Interviewer: The target is UPF0125 protein PCNPT3_07540, from Alteromonadales: MSEMIDIEVVYGLPHKQVLLSVSVPEGSSIEQSLHLSGITQHFPQIIISEAKVGIFSRIEKLDYTLKAGDRIEIYRPLTADPKEMRKLRAAKMAQKNK

The starting minibinder is: SLEAEYERLKKVVEEFKELAKKEGDKKSEEQAEKIIKLIEKGASFEEIKENVYKLIYSAAALAKKNEEVKDHLIVIKSLLFPVLILVQQLNQ

Folding the sequences together gives this model.
């Protein structure tokens, strides 16, 4: 009989953010829990086996064994949104040099 | 809690600041200190977010050379989302 633990998964884009609450078997890895969470139904572009992930701001391996109450964070690359970066650059120049 | 999320963000920015100091990147160190002070005085989410993006932009060259720096910036950017979720809930 498997004991279950409650964990969370968080991922976001500038216009869409999701926080999922998931029950997974005790001893589940981050990778197993991401599959169980259904996060790819919200964000089909996520490739779980290649995702950069962490627990409460600390980068972890996909095989990390979860503890009850852990929050899995899926991190985006720094350059994932060139449009956002162009807007930031333009705003910085206009704001700082008034 | 919102306070807990901001404390996590501040902690990673403090770690980044020390990395920038070790690398001799005064501009990135000063930008990180500004973010820390904004969090401490309770500045708006928008002001903190704006300064996080300024940090990422100014530290881009350092991040290409130093993987630990890159990883900290990735985490800093991503921690804005748990904060945003809670801020949006409070604005409801």
């Amino acid at each position: 009989m498997s004991e279950m633990i409650d964990i969370e998964v968080v991922y976001g884009l500038p216009h869409k953010q999701v926080l999922l609450s998931v029950s997974v078997p005790e001893g589940s890895s981050i990778e197993q829990s991401l599959h169980l969470s259904g996060i790819t139904q919200h964000f089909p572009q996520i490739i779980i086996s290649e995702a950069k992930v962490g627990i409460f701001s600390r980068i972890e391996k996909l095989d990390y064994t979860l503890k009850a109450g852990d929050r899995i964070e899926i991190y985006r690359p720094l350059t994932a949104d060139p449009k956002e970066m162009r807007k930031l650059r333009a705003a910085k120049m206009a704001q700082k040099n008034k | 809690s919102l306070e807990a999320e901001y404390e996590r963000l501040k902690k990673v920015v403090e770690e980044f600041k020390e990395l920038a100091k070790k690398e001799g990147d005064k501009k990135s160190e000063e930008q990180a200190e500004k973010i820390i002070k904004l969090i401490e005085k309770g500045a708006s989410f928008e002001e903190i977010k704006e300064n996080v993006y300024k940090l990422i932009y100014s530290a881009a060259a350092l991040a290409k050379k130093n993987e630990e720096v890159k990883d900290h910036l990735i985490v800093i950017k991503s921690l804005l989302f748990p904060v945003l979720i809670l801020v949006q809930q409070l604005n409801q």

Designer: All structures and binding outcomes here are computed predictions, not measurements.

Interviewer: Is the binder replacement F81->H tolerated without loss of affinity?

Designer: No, predicted affinity drops. F81, on binder helix 4, rests against the target's G12, L13 and Q17. With histidine, the complex cannot be modelled reliably, so there are no new contacts to explain the loss. The starting design remains the current lead.

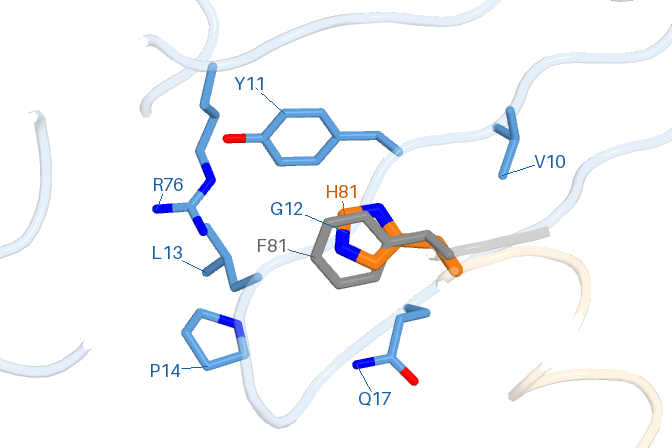
F81->H near target residues G12, L13 and Q17, with the old side chain in gray, the new one in orange and target residues in blue. These views use one predicted model apiece and draw its polar contacts as dashes; the discussion ignores those that don't recur across predictions.

Interviewer: Is K77->Q predicted to strengthen or weaken binding?

Designer: To strengthen it greatly. The lysine on helix 4 sits near the target's R76, which is also positive. Glutamine hydrogen-bonds to the target backbone at P77 and T79 and lies against L78. Trading repulsion for hydrogen bonds probably explains the gain, and this mutant becomes the current lead.

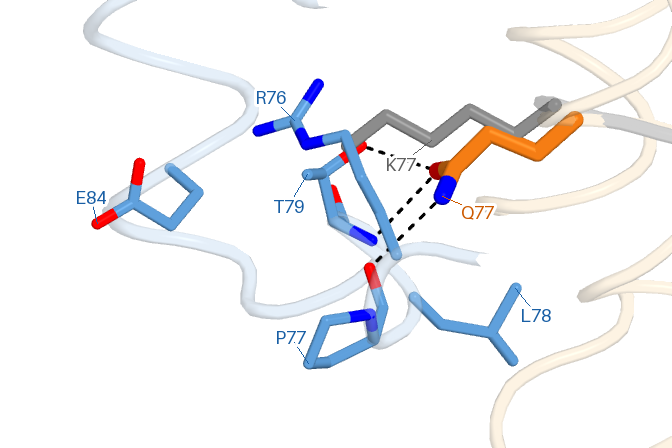
K77->Q beside target residues R76, P77, L78 and T79.

Interviewer: After L84->Y, how well does the binder bind?

Designer: Much less well, the prediction says. Both side chains touch the target's Q17 from helix 4, but with tyrosine, binder P82 loses target V10 and binder I85 loses Q17. Tyrosine may shift how this end of the helix sits. L84 stays.

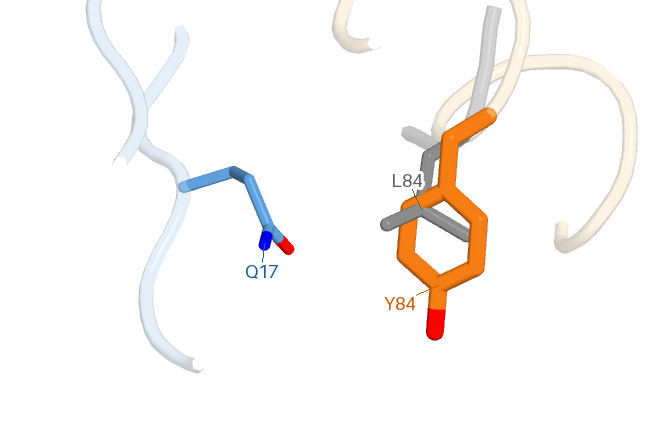
L84->Y next to target residue Q17.

Interviewer: What's the binding verdict on Q77->L?

Designer: Unfavorable: far weaker predicted binding. The mutant has no dependable placement on the target. Leucine is uncharged like glutamine, but its side chain cannot hydrogen-bond to the target backbone at P77 and T79, which suggests that removing the original charge is not enough. Q77 is kept.

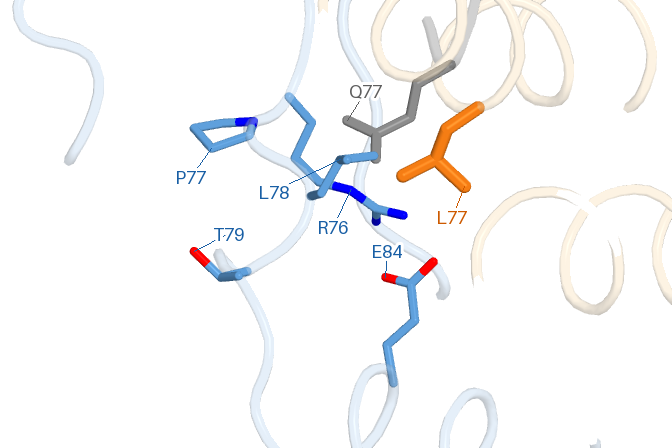
Q77->L with target residues R76, P77, L78 and T79.

Interviewer: Suppose someone swaps in D71->W. Would that be an upgrade?

Designer: No, a large predicted downgrade. D71, on helix 4, forms a salt bridge with target K52 and touches target I59. Tryptophan meets both without the bridge, while binder I74 loses K52 and binder V75 loses I59. The bulky ring seems to crowd out its neighbors, so aspartate stays.

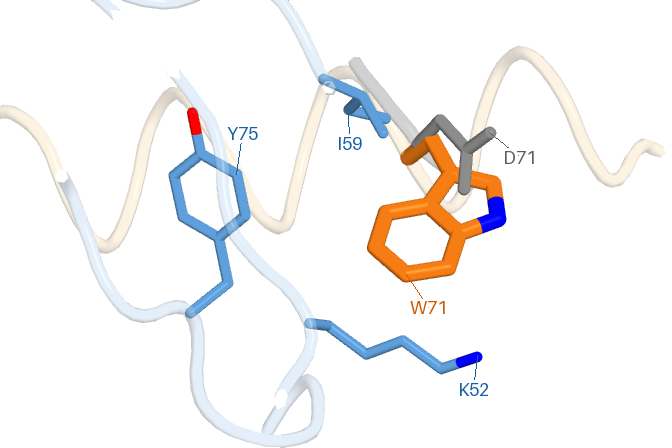
D71->W among target residues K52, I59 and Y75.

Interviewer: I need a binder at least as good as the current lead. Does S78->N clear that bar?

Designer: Yes, and it is predicted to surpass it. Serine, on helix 4, contacts the target's Y75. Asparagine keeps that contact, also touches target R76 and hydrogen-bonds to its backbone. The longer amide plausibly spans a gap that serine cannot. The current lead now carries K77->Q + S78->N.

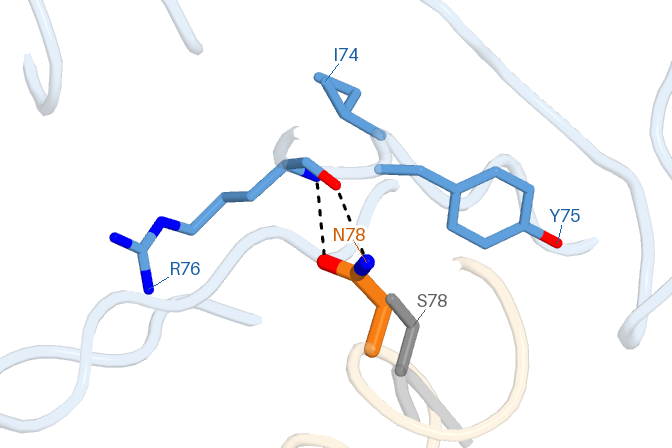
S78->N alongside target residues I74, Y75 and R76.

Interviewer: Can the binder take E15->Y without losing affinity?

Designer: No, computed affinity falls sharply. E15, on helix 1, forms a salt bridge with the target's R58, whereas tyrosine finds no lasting partner. Binder Q77 gains a hydrogen bond to the backbone of target R76, but that apparently cannot make up for the missing charge pair. E15 remains.

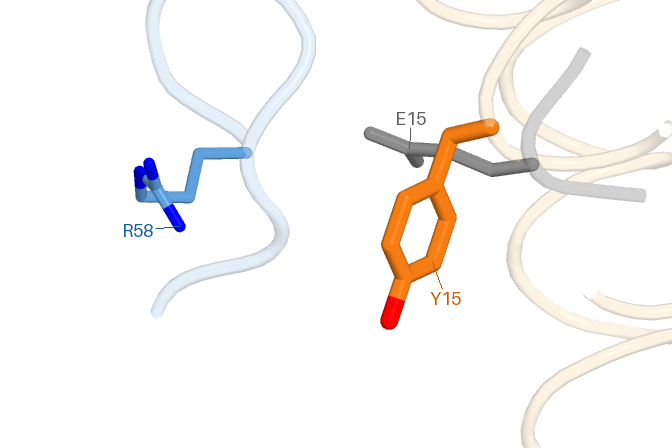
E15->Y near target residue R58.

Interviewer: Should I expect I74->E to strengthen or weaken binding?

Designer: It is predicted to weaken it. The helix 4 isoleucine nestles against target K52, Y75 and L78. Glutamate gains a salt bridge to K52 and a hydrogen bond to the L78 backbone, but gives up Y75, and binder K70 ends up near the similarly charged K52. A snug nonpolar fit seems worth more than those polar bonds, so isoleucine stays.

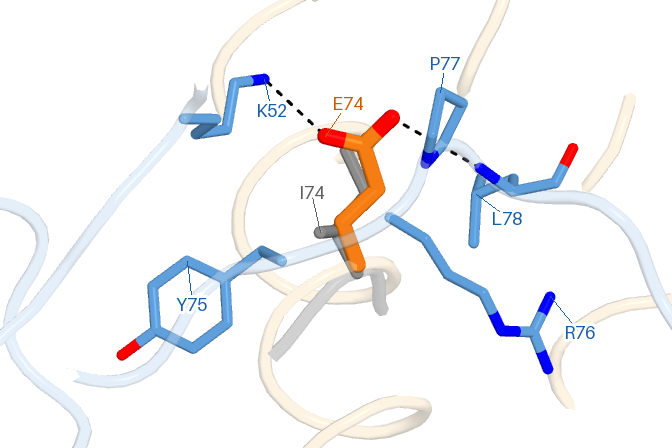
I74->E among target residues K52, Y75, P77 and L78.

Interviewer: With K27->E, how well does it bind?

Designer: About as well as before, by prediction. Neither lysine nor glutamate at this helix 2 position holds a consistent contact with the target in this comparison, which is probably why reversing the charge matters so little. The current lead is unchanged.

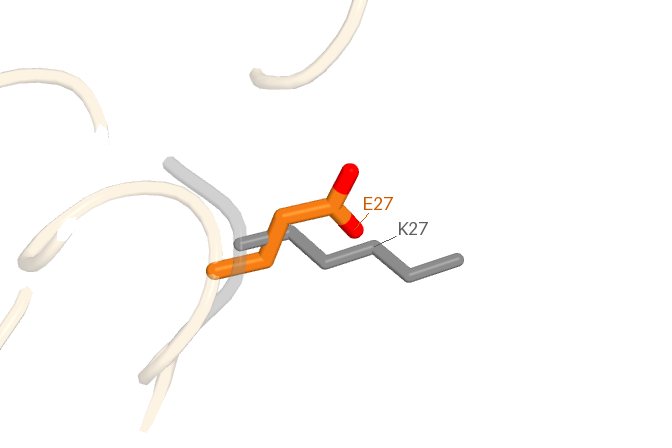
K27->E, with no target residue close enough to be drawn.

Interviewer: What's the verdict on L86->R?

Designer: Favorable: stronger predicted binding. Leucine, on helix 4, has no stable target contact, and arginine lands near the target's positive R71, which does not explain a gain. The benefit may be indirect: binder Q77 adds a hydrogen bond to the backbone of target R76, and binder E50 no longer sits near the negative target E84, although some packing is lost elsewhere. R86 joins the current lead.

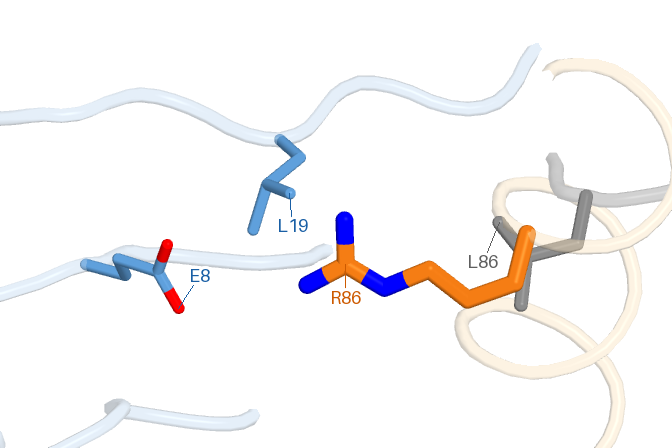
L86->R with target residues E8 and L19.

Interviewer: Would swapping in E5->F be an upgrade for binding?

Designer: No, it is modelled as a steep downgrade. E5, on helix 1, makes a salt bridge with target R71, which phenylalanine only grazes. Binder P82 also loses R71, and binder Q77 loses its bond to target R76. The acid likely helps hold R71 in place, and it is retained.

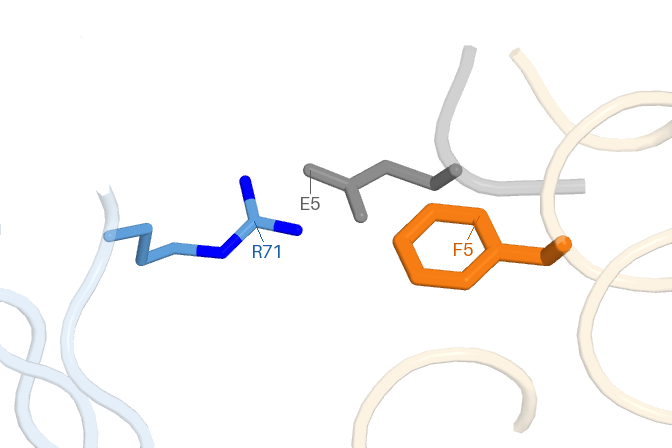
E5->F beside target residue R71.

Interviewer: Does P82->Q at least match the current lead?

Designer: No, it falls far short in the prediction. Proline, on helix 4, fits against the target's strands around V10 and R71. Glutamine hydrogen-bonds to target R71 and E73, but binder R8, Q77 and L79 lose interactions with target F56, R76 and S57, respectively. Making room for the longer side chain may unseat the binder. Proline stays.

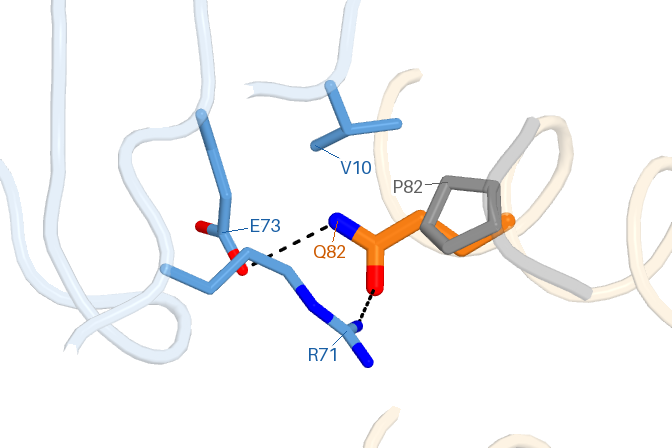
P82->Q facing target residues V10, R71 and E73.

Interviewer: Is E50->Q tolerated without loss of affinity?

Designer: Yes, with predicted affinity essentially unchanged. E50, on helix 3, has a salt bridge to target K92, while glutamine merely brushes target E84 and L88. Binder K49 picks up a salt bridge with E84, which may compensate. The replacement is not carried forward.

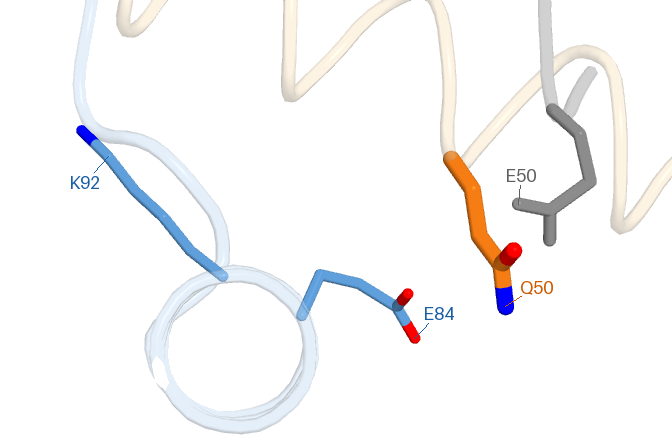
E50->Q near target residues E84 and K92.

Interviewer: Is the F81->T mutant predicted to bind more strongly or more weakly?

Designer: More strongly. Threonine keeps the contacts with target G12 and Q17 and lets go of L13, while binder I56 regains a contact with target L78. Since histidine fares worse than phenylalanine, a compact side chain may let the binder settle better than either ring does. T81 enters the current lead.

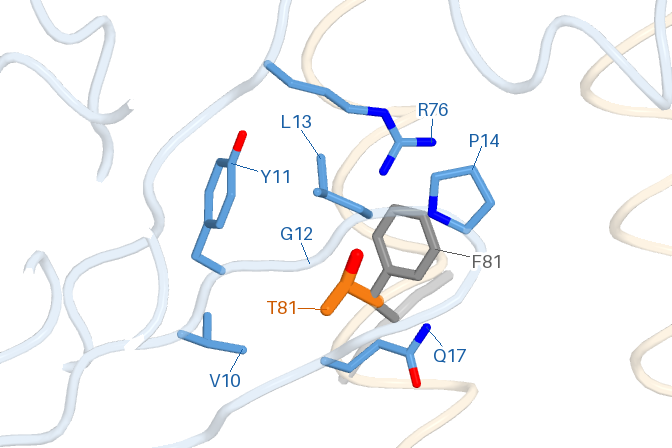
F81->T near target residues G12, L13 and Q17.

Interviewer: After L84->F, how well does this binder bind?

Designer: It is expected to bind about as well as before. Phenylalanine leans on target Q17 just as leucine does, and other contacts hold. That hints that tyrosine's trouble is its hydroxyl rather than its ring, though the two mutants are built on different leads. Leucine stays.

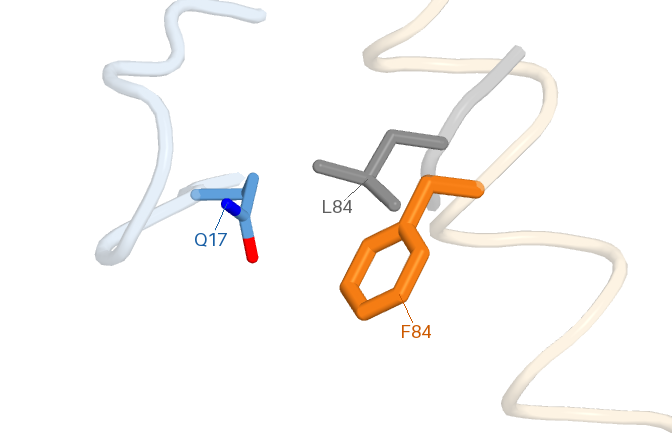
L84->F next to target residue Q17.

Interviewer: And the binding verdict on I74->Y?

Designer: Unfavorable: much weaker computed binding. Tyrosine keeps target K52 and L78 and adds R76 and P77, but loses Y75, as glutamate does. That shared loss suggests that fitting against Y75 matters more than touching additional residues. The binder keeps I74.

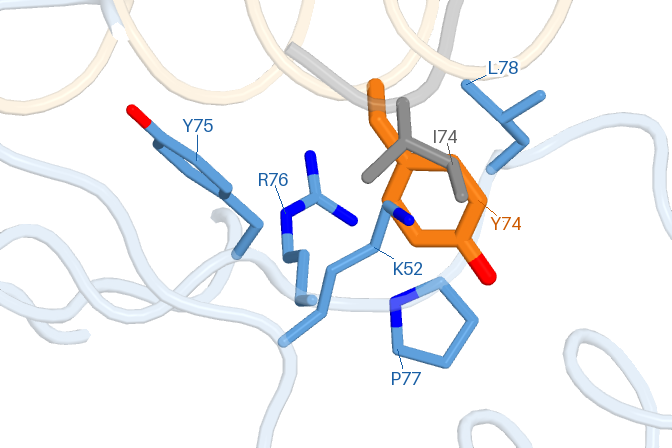
I74->Y among target residues K52, Y75, R76, P77 and L78.

Interviewer: Suppose someone puts in Q89->E. Is that an upgrade?

Designer: No, the prediction is more of a wash. Neither residue engages the target steadily from this end of helix 4. Binder Y57 loses its contact with target M85, at no evident cost. The current lead stands.

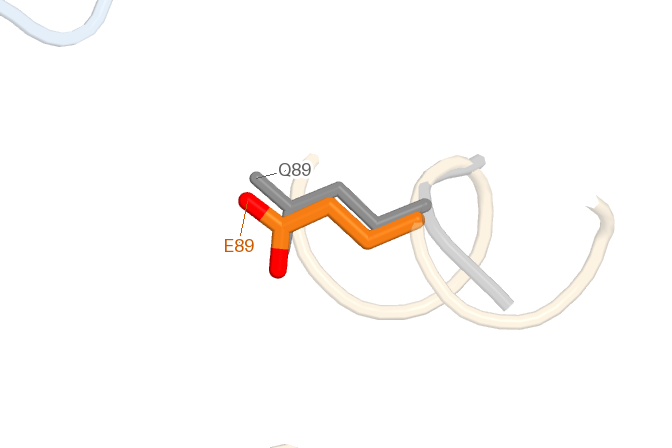
Q89->E, with no target residue near enough to show.

Interviewer: If the bar is the current lead, does D71->E clear it?

Designer: Yes, it is predicted to match it. Glutamate still touches target I59 but lacks the salt bridge to target K52. That bridge therefore looks dispensable, which supports bulk as the problem with tryptophan. With no gain, D71 stays.

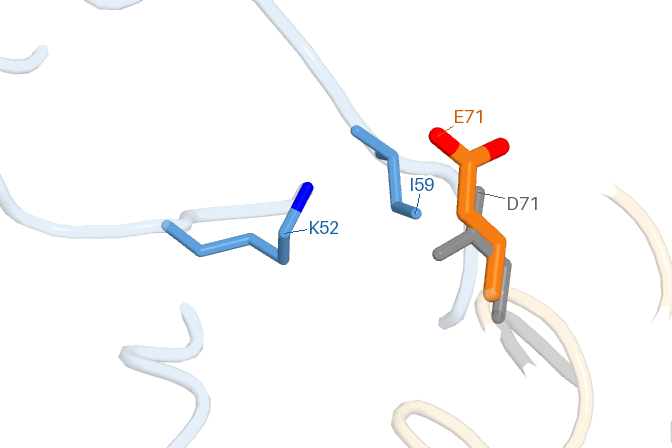
D71->E beside target residues K52 and I59.

Interviewer: Which design ranks best overall?

Designer: The one carrying K77->Q + S78->N + F81->T + L86->R. It ranks far above the start, with a confidently predicted interface, and its sequence is: SLEAEYERLKKVVEEFKELAKKEGDKKSEEQAEKIIKLIEKGASFEEIKENVYKLIYSAAALAKKNEEVKDHLIVIQNLLTPVLIRVQQLNQ

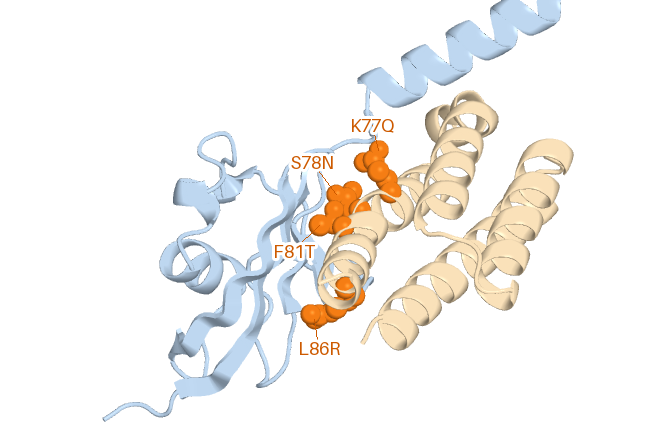
The whole final complex, with the target in pale blue, the binder in pale orange and the side chains that differ from the start as orange spheres.

Interviewer: So what does this target want from a binder?

Designer: The predictions favor an interface carried mainly by binder helix 4. Amide side chains at binder positions 77 and 78 hydrogen-bond to the target's loop backbone at R76 and P77, while isoleucine at binder position 74 fits against target Y75 and L78. Further along the helix, compact T81 and P82 suit the target's strands, and arginine is favored at 86, for less clear reasons. On helix 1, the acids E5 and E15 pair with target R71 and R58.

There is some latitude on the binder: either acid at 71, leucine or phenylalanine at 84, and altered charge at 27, 50 or 89. The predictions argue against lysine or leucine at 77, aromatic rings in place of the acids at 5, 15 and 71, histidine at 81 and tyrosine at 84. They also disfavor glutamate or tyrosine at 74 and glutamine at 82, where new contacts come at the expense of existing packing.